Client: What surface of the target does this antibody Fv cover?

Consultant: The target is a PqqD family protein from Sphingomonadaceae. The heavy chain covers a largely nonpolar helical patch and its neighboring loops, while the light chain covers an area where hydrophobic and charged side chains mix. All structures and binding effects here are computed rather than measured, so they may be mistaken.

Client: Here is the target sequence: MAGSQAIGCTMPLTLGSPVEGASRPSFHASLDGQAAIVELDSGAVFRLAKQATPGEIAEVLQSKREEIEDAATRLAGDGFITHRDGGVEILITALDL

And here is the starting design: VH: EVQLVQSGAEVKKPGSSVKVSCKASGYTFNKYTISWVRQAPGQGLEWMGEIFPLLGSAYYAQKFQGRVTITADESTSTAYMELSSLRSEDTAVYYCARLVLDEVPETDYWGQGTLVTVSS VL: NFMLTQPHSVSESPGKTVTISCTRSSGKLRPKEYQWYQQRPGSAPTTVIYRDDERPSGVPDRFSGSIDSSSNSASLTISGLKTEDEADYYCQSLDRQHRSYVFGGGTKLTVL

Co-folded model of the target and the binder:
């Protein structure tokens, strides 16, 4: 097949709903069809929601879904993922935003 | 002026617990992570864990999981580190710190250290 | 867990330049994840480099940092050495798998 490349691309990360009951702010996600968890450390929460009161944090993080998804996508594309039982995990730090 | 002032030195028996306090002043307490780092005599630095008071979320090094509890009291601007089931190898200086890793380029701030001696 | 390996000690004369290495034992080194701390005897540590090569306020520009992906290492370079630079130096990085920070074993710098 001269000149053709197989049509194959890594599915981007699709950020899903927040993980309920998590001790660390987290989102369900899909990475190339595989279940994933995207977690935020305290520095990432501070960067995304530094103006928020404690009661506003969840709402503000929801308003920042695009930034969270973009960071998680870059981390996944660079191979910075952790394999766990039941899927993969991506940790976002302030350094990733 | 940012300050972190820790509780005084303690002498403990094996099997007991210690709780070290770290009172912060000079900044908005709940907006910054407080880390705990220890250093045994003549040894290097060892990260124990941290707390983000805004969310009350704490993270612990795997080595200390199950033995360490880190908490924060916003009303007094004080963080606490409690280490249980003490052994002689827990003898160390324990530091609290606000590290520069948060997104604002400032300097870090460290408490003066708390010597905990575990001896029978 | 990975380890961060540093030389036990280095020495150099005032006015000269020293480089302290910090080699990650496993997993690929990732940019922006390396910090360096200075600890003088009897004192708490202080950060001299964060995010590989950035200086906190008050740290003189003769302190610089770098990373080298080919050797999987970070480096601290101190130029124009002064006697007050005599201290222990620790590198530190994030262990994403265990969500913790790892310090190197430390390097004692002697300024002769």
């Amino acid at each position: 097949m001269a000149g053709s490349q197989a049509i194959g691309c890594t599915m981007p990360l699709t950020l899903g709903s927040p993980v309920e009951g998590a001790s660390r702010p987290s989102f369900h996600a899909s990475l190339d069809g595989q279940a994933a968890i995207v977690e935020l450390d305290s520095g990432a929460v501070f960067r995304l929601a530094k103006q928020a009161t404690p009661g506003e944090i969840a709402e503000v993080l929801q308003s920042k879904r695009e930034e969270i998804e973009d960071a998680a996508t870059r981390l996944a594309g660079d191979g910075f993922i952790t394999h766990r039982d039941g899927g993969v995990e991506i940790l976002i730090t302030a350094l990733d935003l | 002026e940012v300050q972190l002032v820790q509780s005084g030195a303690e002498v403990k028996k094996p099997g007991s617990s210690v709780k070290v306090s770290c009172k912060a002043s000079g900044y908005t307490f709940n907006k910054y992570t407080i880390s705990w780092v220890r250093q045994a005599p003549g040894q290097g630095l060892e990260w124990m864990g941290e707390i983000f008071p805004l969310l009350g979320s704490a993270y612990y090094a795997q080595k200390f999981q199950g033995r360490v509890t880190i908490t924060a009291d916003e009303s007094t601007s004080t963080a606490y580190m409690e280490l249980s089931s003490l052994r002689s190898e827990d003898t160390a200086v324990y530091y609290c710190a606000r590290l520069v890793l948060d997104e604002v380029p400032e300097t870090d701030y460290w408490g003066q250290g708390t010597l905990v001696t575990v001896s029978s | 867990n990975f380890m961060l390996t540093q030389p036990h000690s280095v020495s150099e004369s005032p006015g000269k330049t020293v480089t302290i290495s910090c080699t990650r034992s496993s997993g690929k080194l990732r940019p922006k994840e390396y910090q360096w701390y200075q600890q003088r005897p009897g004192s708490a540590p202080t950060t001299v480099i964060y995010r590989d090569d950035e200086r906190p306020s008050g740290v003189p520009d003769r302190f610089s940092g770098s990373i080298d992906s080919s050797s999987n290492s970070a480096s601290l370079t101190i130029s124009g050495l002064k006697t007050e630079d005599e201290a222990d130096y620790y590198c530190q990085s994030l262990d994403r798998q265990h969500r913790s920070y790892v310090f190197g074993g430390g390097t004692k710098l002697t300024v002769l």

How do they meet?

Consultant: Numbering is sequential along each chain. Heavy-chain Phe52, Leu54 and Leu55 in CDR-H2 lie against a patch that includes target Val45, Pro54 and Ile57, and heavy-chain Glu103 pairs with target Arg47 and Lys50. Light-chain Arg30 and Arg96 form salt bridges with target Asp96, as light-chain Arg99 does with target Glu39 and Glu89.

Client: What does heavy-chain Phe52Leu do?

Consultant: It is favored by the calculation and becomes the best design so far. Leucine touches target Ser42 and Val45 just as phenylalanine does, and heavy-chain Ser57 gains a hydrogen bond to the backbone of target Ser23. The smaller side chain may let CDR-H2 settle more comfortably.

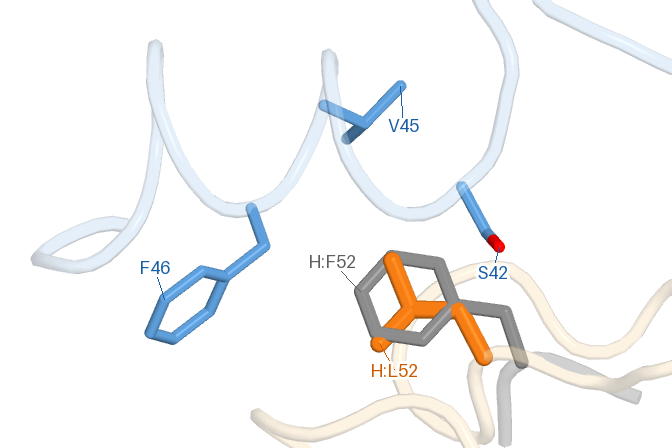
Heavy-chain Phe52Leu is shown with the old side chain gray, the new one orange, and target Ser42, Val45 and Phe46 blue. In every panel, a dashed line is a polar contact in that particular model; only those that persist from model to model count as bonds in the text.

Client: How about heavy-chain Ser57Thr + light-chain Lys32Tyr?

Consultant: The calculation disfavors the pair relative to the best design so far. Threonine keeps the hydrogen bond to target Ser23 and adds packing there, while either residue at light-chain position 32 only grazes target Leu95. Light-chain Arg99 loses contact with target Leu91, which may matter, but neither mutation can be singled out.

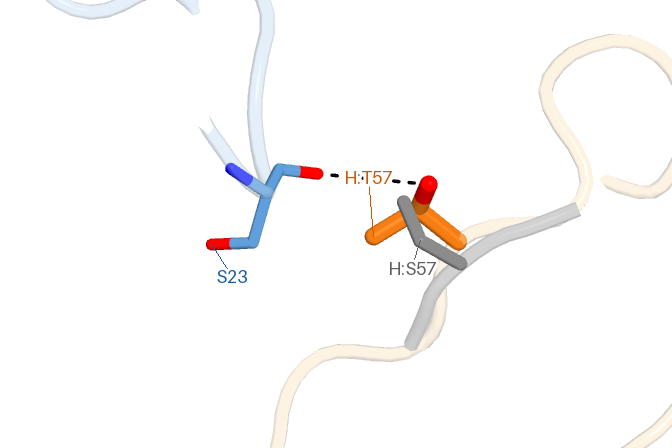
Heavy-chain Ser57Thr is shown beside target Ser23.

Client: And light-chain Lys32Tyr + Arg99Ser?

Consultant: This variant is disfavored. The tyrosine again hardly reaches target Leu95. In CDR-L3, serine gives up arginine's salt bridges to target Glu39 and Glu89 and its contact with target Leu91, forming a hydrogen bond to target Arg24 instead. That looks like a poor exchange, even with light-chain Leu94 now resting on target Thr93.

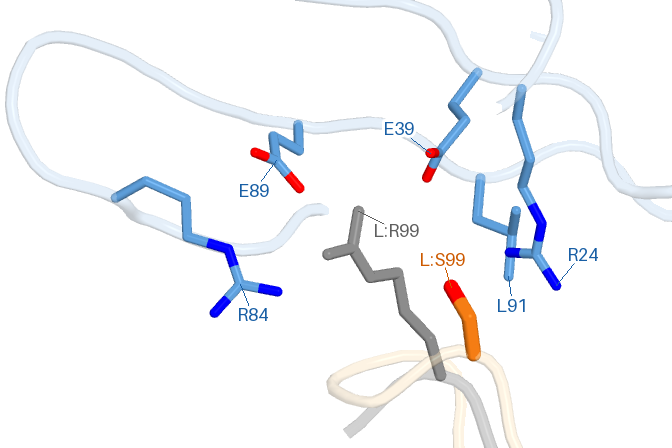
Light-chain Arg99Ser is shown with target Arg24, Glu39, Glu89 and Leu91.

Client: What happens with light-chain Arg51Ile + Arg96Tyr?

Consultant: The calculation is about neutral, so the pair is not kept. Isoleucine in CDR-L2 still touches target Leu95 and removes a positive charge near target Arg47, but heavy-chain Glu103 loses its salt bridge to that arginine. Tyrosine stays against target Phe80, trading the bonds to target Asp96 and Leu91 for a backbone hydrogen bond to target Thr82. Light-chain Arg30 takes over the bond to target Leu91, so gains and losses plausibly cancel.

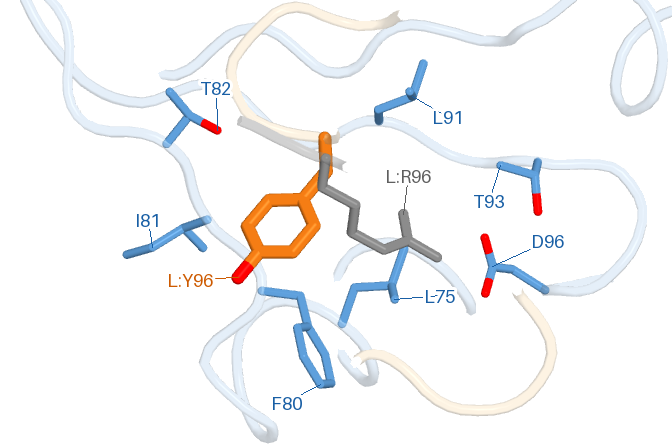
Light-chain Arg96Tyr is shown with target Phe80, Thr82, Leu91 and Asp96.

Client: What about light-chain Leu29Ile?

Consultant: It is disfavored by the calculation. Neither side chain has a lasting contact with the target, and the only new contact, between heavy-chain Leu52 and target Phe46, does not explain the result. An effect on the shape of CDR-L1 is possible.

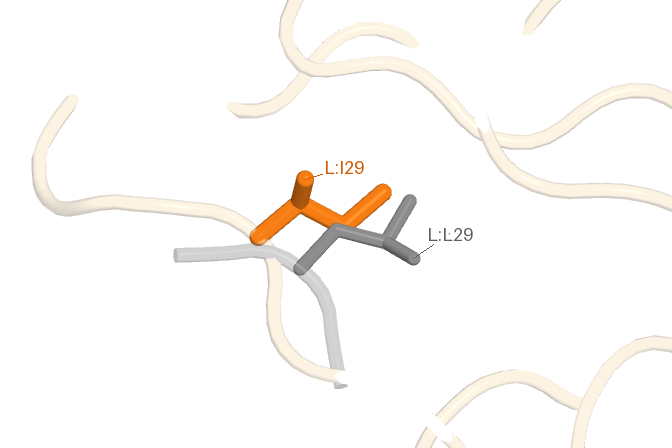
Light-chain Leu29Ile is shown with no target residue near enough to draw.

Client: How does light-chain Arg99Trp fare?

Consultant: The calculation strongly disfavors it. The Fv can no longer be placed reliably, so its new contacts are unknown. A bulky neutral ring cannot replace arginine's salt bridges to target Glu39 and Glu89, and it may also crowd the site.

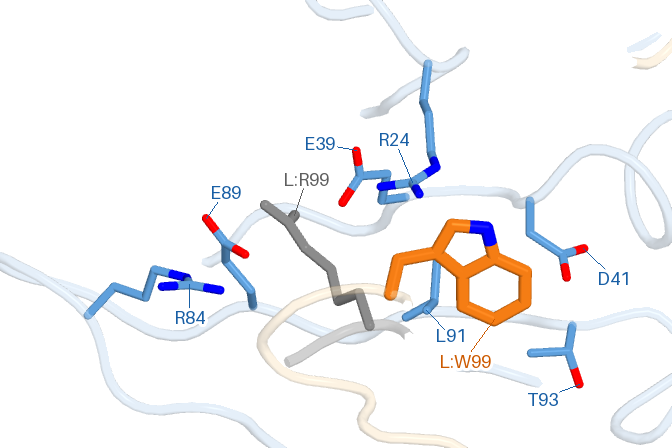
Light-chain Arg99Trp is shown with target Glu39, Arg84, Glu89 and Leu91.

Client: And heavy-chain Lys31Ser + light-chain Arg30Ile?

Consultant: Together they are heavily disfavored, and no trustworthy arrangement of the complex emerges. In the best design so far, this CDR-H1 lysine hydrogen-bonds to the backbone of target Lys50, and this CDR-L1 arginine lies against target Phe80. Both mutations shorten a side chain and remove a positive charge, and either could be responsible.

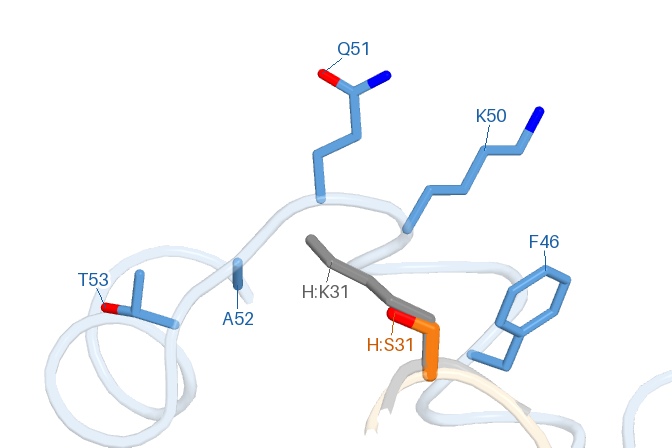
Heavy-chain Lys31Ser is shown with target Phe46, Lys50 and Ala52.

Client: What comes of heavy-chain Ser57Tyr + light-chain Arg96Met?

Consultant: The calculation disfavors this variant by a wide margin, leaving its position on the target uncertain. Tyrosine may be too large where serine bonds to target Ser23. Methionine cannot make arginine's side-chain bonds to target Leu91 and Asp96, but the neutral variant carrying light-chain Arg96Tyr loses those too, so their loss may not be the whole cause.

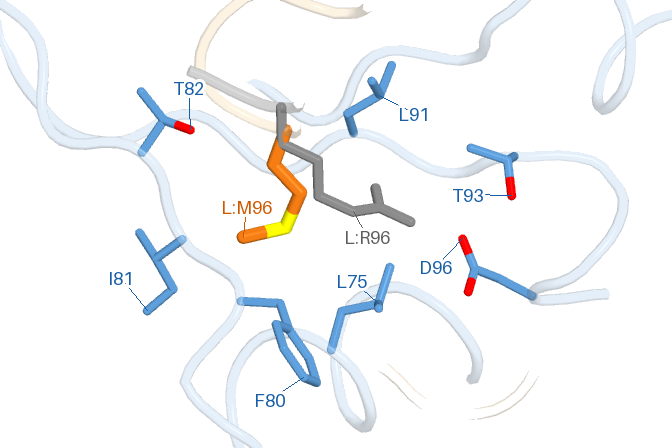
Light-chain Arg96Met is shown with target Phe80, Leu91 and Asp96.

Client: How about heavy-chain Leu52Ile + light-chain Arg99Ser?

Consultant: That combination is disfavored. Isoleucine keeps target Ser42 but shifts from target Val45 to Phe46. Serine again bonds to target Arg24 and leaves target Glu39 and Glu89 without their partner. Both variants carrying this serine fall behind, which casts suspicion on it, although neither isolates it.

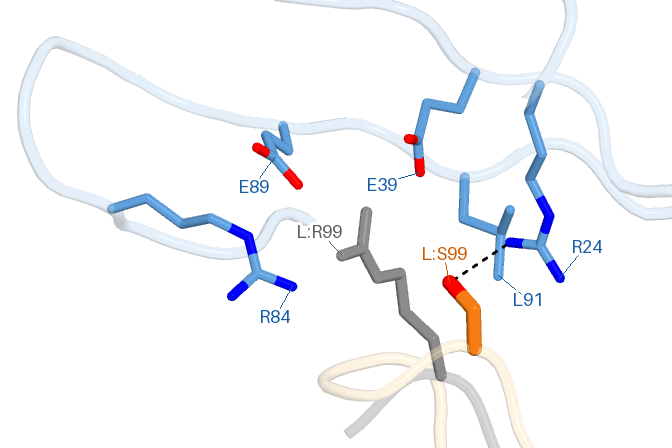
Light-chain Arg99Ser is shown among target Arg24, Glu39, Arg84 and Glu89.

Client: What does heavy-chain Lys31Leu do alone?

Consultant: The calculation disfavors it. Leucine leans on target Phe46 but cannot make lysine's hydrogen bond to the backbone of target Lys50, and heavy-chain Leu55 loses touch with target Ile57. A long hydrogen-bond donor seems more useful here than extra nonpolar contact.

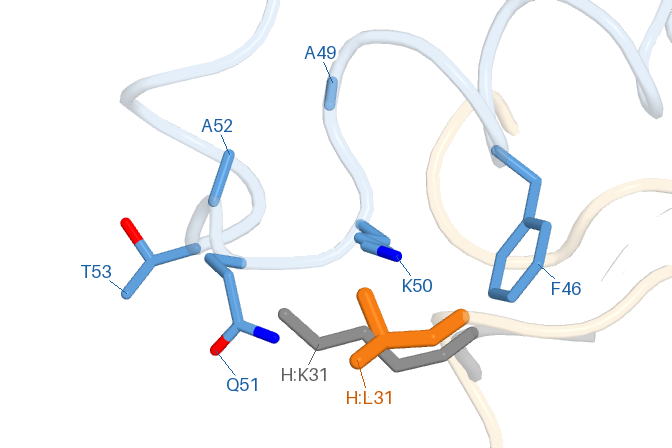
Heavy-chain Lys31Leu is shown with target Phe46, Ala49 and Lys50.

Client: And heavy-chain Leu54Ile + light-chain Arg99Thr?

Consultant: This pair comes out disfavored. Isoleucine retains target Pro54 and Ile57 but loses target Thr53. Threonine retains target Leu91 but not the salt bridges to the glutamates. Light-chain Gln97 gains contact with target Thr82, and light-chain Glu33 no longer sits near the like charge of target Asp96, yet these apparently do not compensate.

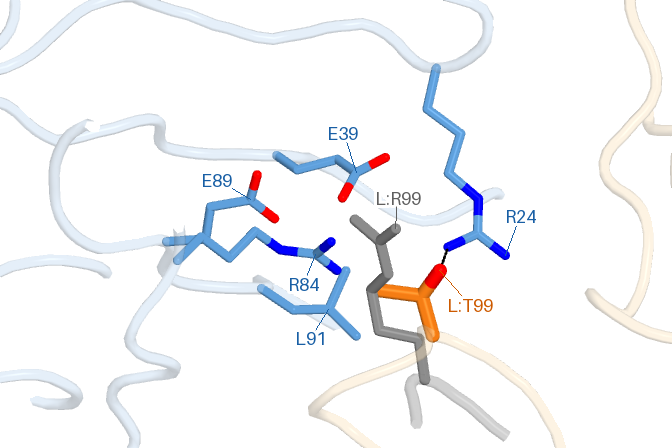
Light-chain Arg99Thr is shown with target Glu39, Glu89 and Leu91.

Client: What is the result for light-chain Arg30Tyr?

Consultant: It is strongly disfavored by the calculation. Arginine lies against target Phe80, where an aromatic partner might seem suitable, but tyrosine yields no dependable model of the complex. The rigid ring may fit poorly, though there are no new contacts to confirm that.

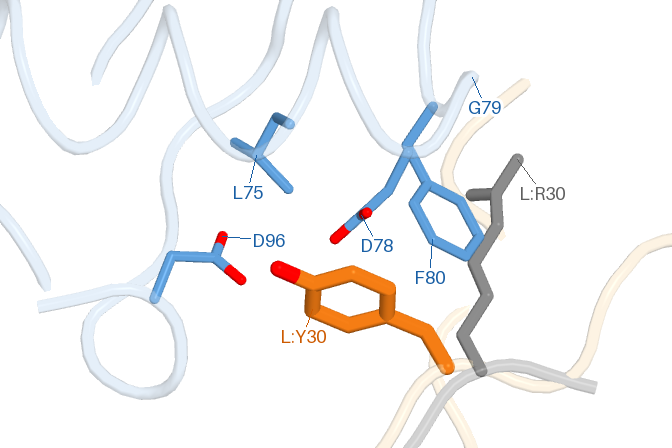
Light-chain Arg30Tyr is shown with target Leu75, Asp78, Phe80 and Asp96.

Client: What about heavy-chain Glu50Leu?

Consultant: The calculation sharply disfavors it, and the binding geometry becomes unclear. This CDR-H2 glutamate forms a salt bridge with target Arg24 and a hydrogen bond with target Ser42, despite lying near the like charge of target Asp41. Leucine can make neither bond, which probably costs more than removing the repulsion saves.

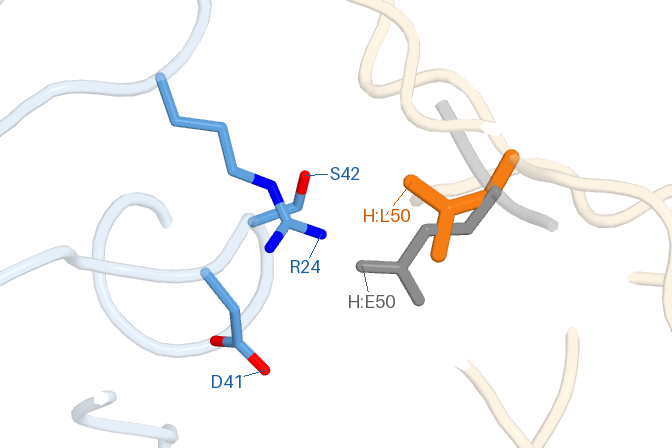
Heavy-chain Glu50Leu is shown with target Arg24, Asp41 and Ser42.

Client: How does light-chain Arg51Phe + Leu94Tyr do?

Consultant: It is heavily disfavored. Phenylalanine keeps the contact with target Leu95, and tyrosine presses against target Leu91 and Thr93, whereas leucine only brushes the latter. Light-chain Glu33 is again clear of target Asp96, but heavy-chain Glu50 loses its salt bridge to target Arg24. The rings may shift the Fv, though the contacts do not account for so large a penalty.

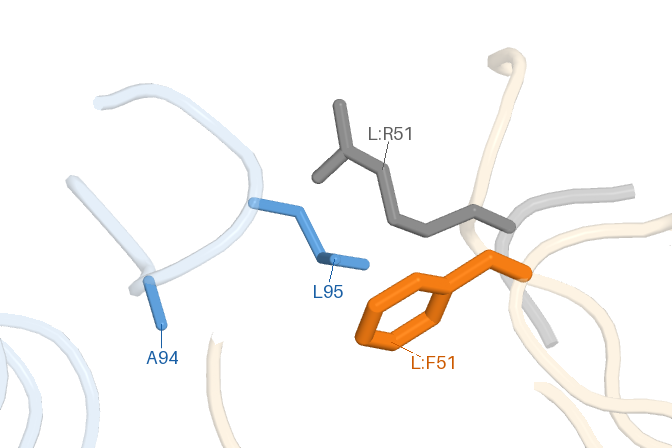
Light-chain Arg51Phe is shown with target Ala94 and Leu95.

Client: And heavy-chain Lys31Asp + Leu52Phe?

Consultant: The calculation disfavors this variant. Aspartate touches target Phe46 but cannot donate lysine's hydrogen bond to the backbone of target Lys50. Phenylalanine still meets target Ser42 and Val45, but restoring it undoes a favored mutation, so both changes may contribute.

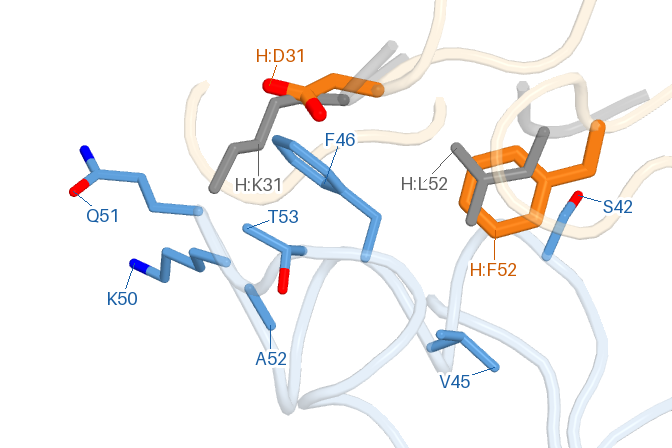
Heavy-chain Lys31Asp + Leu52Phe is shown with target Ser42, Val45, Phe46 and Lys50.

Client: What happens with light-chain Arg30Leu?

Consultant: It is disfavored. Leucine rests on target Phe80 as arginine does, so the contacts offer no clear reason. Nonpolar contact with that ring is evidently not all that matters here.

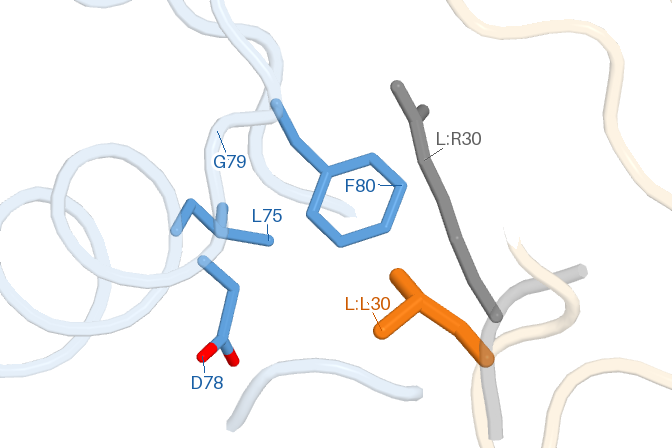
Light-chain Arg30Leu is shown with target Leu75, Asp78 and Phe80.

Client: How about heavy-chain Thr33Ile?

Consultant: The calculation favors it, making it the best design so far. Isoleucine in CDR-H1 loses threonine's hydrogen bond to target Ser42 but stays packed against it. Heavy-chain Glu50 now packs there too and loses its salt bridge to target Arg24. Heavy-chain Leu52 moves from target Ser42 to Phe46, heavy-chain Leu55 leaves target Val45, and heavy-chain Tyr59 bonds to the backbone of target Ser23. The rearranged packing seems to outweigh the lost polar bonds.

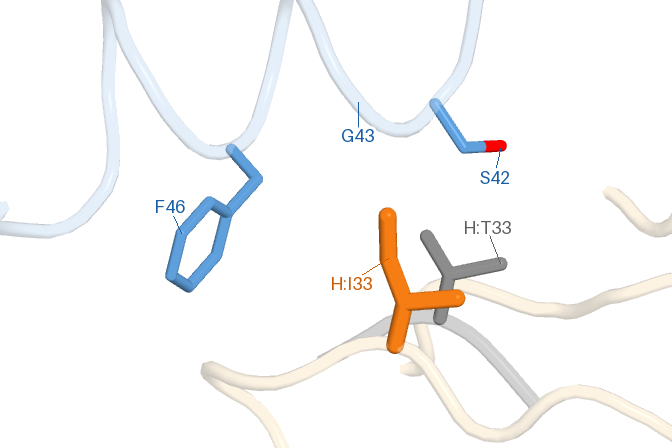
Heavy-chain Thr33Ile is shown with target Ser42, Gly43 and Phe46.

Client: And light-chain Arg30Gly + Asp53Asn?

Consultant: This pair is favored by the calculation and is carried forward. In the design it builds on, the arginine touches target Leu75 and Phe80 and forms salt bridges with target Asp78 and Asp96. Glycine only skims target Phe80, but light-chain Pro31 moves onto that ring. Light-chain position 53 in CDR-L2 has no stable contact either way.

Heavy-chain Leu101 gains a backbone hydrogen bond, and heavy-chain Glu103 a salt bridge, to target Arg47, while some packing on target Ser42 and Leu95 disappears. Glycine may let the loop reseat, but neither mutation can take the credit alone.

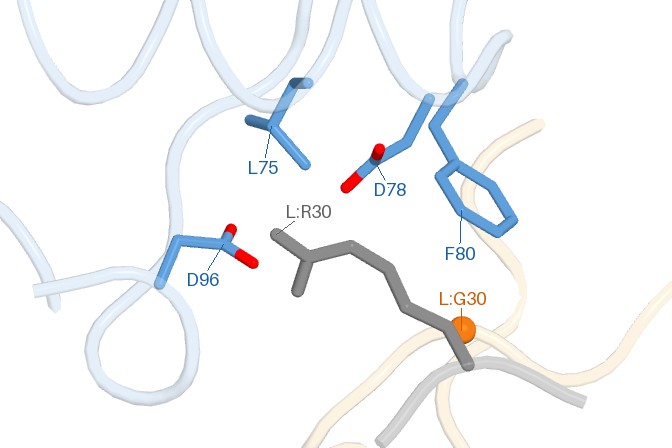
Light-chain Arg30Gly is shown with target Leu75, Asp78, Phe80 and Asp96.

Client: Which design is best overall?

Consultant: It carries heavy-chain Thr33Ile + Phe52Leu and light-chain Arg30Gly + Asp53Asn. The calculation strongly favors it over the start, with moderate confidence in the predicted interface. Its sequence is: VH: EVQLVQSGAEVKKPGSSVKVSCKASGYTFNKYIISWVRQAPGQGLEWMGEILPLLGSAYYAQKFQGRVTITADESTSTAYMELSSLRSEDTAVYYCARLVLDEVPETDYWGQGTLVTVSS VL: NFMLTQPHSVSESPGKTVTISCTRSSGKLGPKEYQWYQQRPGSAPTTVIYRDNERPSGVPDRFSGSIDSSSNSASLTISGLKTEDEADYYCQSLDRQHRSYVFGGGTKLTVL

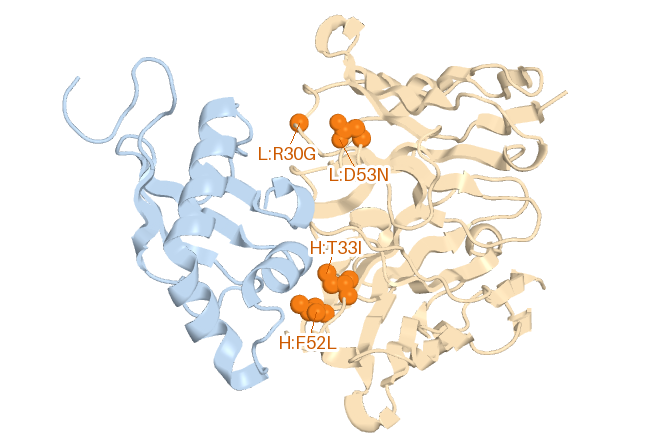
The whole complex is shown with the target pale blue, the binder pale orange and the side chains that differ from the start as orange spheres.

Client: So what does this target want from a binder?

Consultant: Around target Ser42, Val45 and Phe46, the predictions favor medium-sized aliphatic side chains, namely heavy-chain Ile33 and Leu52, with heavy-chain Leu54 covering target Pro54 and Ile57 nearby. They also favor keeping polar residues beside that patch: heavy-chain Lys31 as a donor to the target backbone, and heavy-chain Glu50 over leucine, although its salt bridge is dispensable. In the final model, acidic heavy-chain Asp102 and Glu103 meet target Lys50 and Arg47.

On the other side, the predictions favor a long positive side chain, light-chain Arg99, facing target Glu39 and Glu89, since every variant that replaces it falls behind. Near target Phe80 they favor light-chain Gly30, at least together with light-chain Asn53, leaving light-chain Pro31 to cover the ring. They argue against leucine or tyrosine at light-chain position 30, isoleucine at light-chain position 29, and aromatic rings at light-chain position 99 or at 51 and 94 together.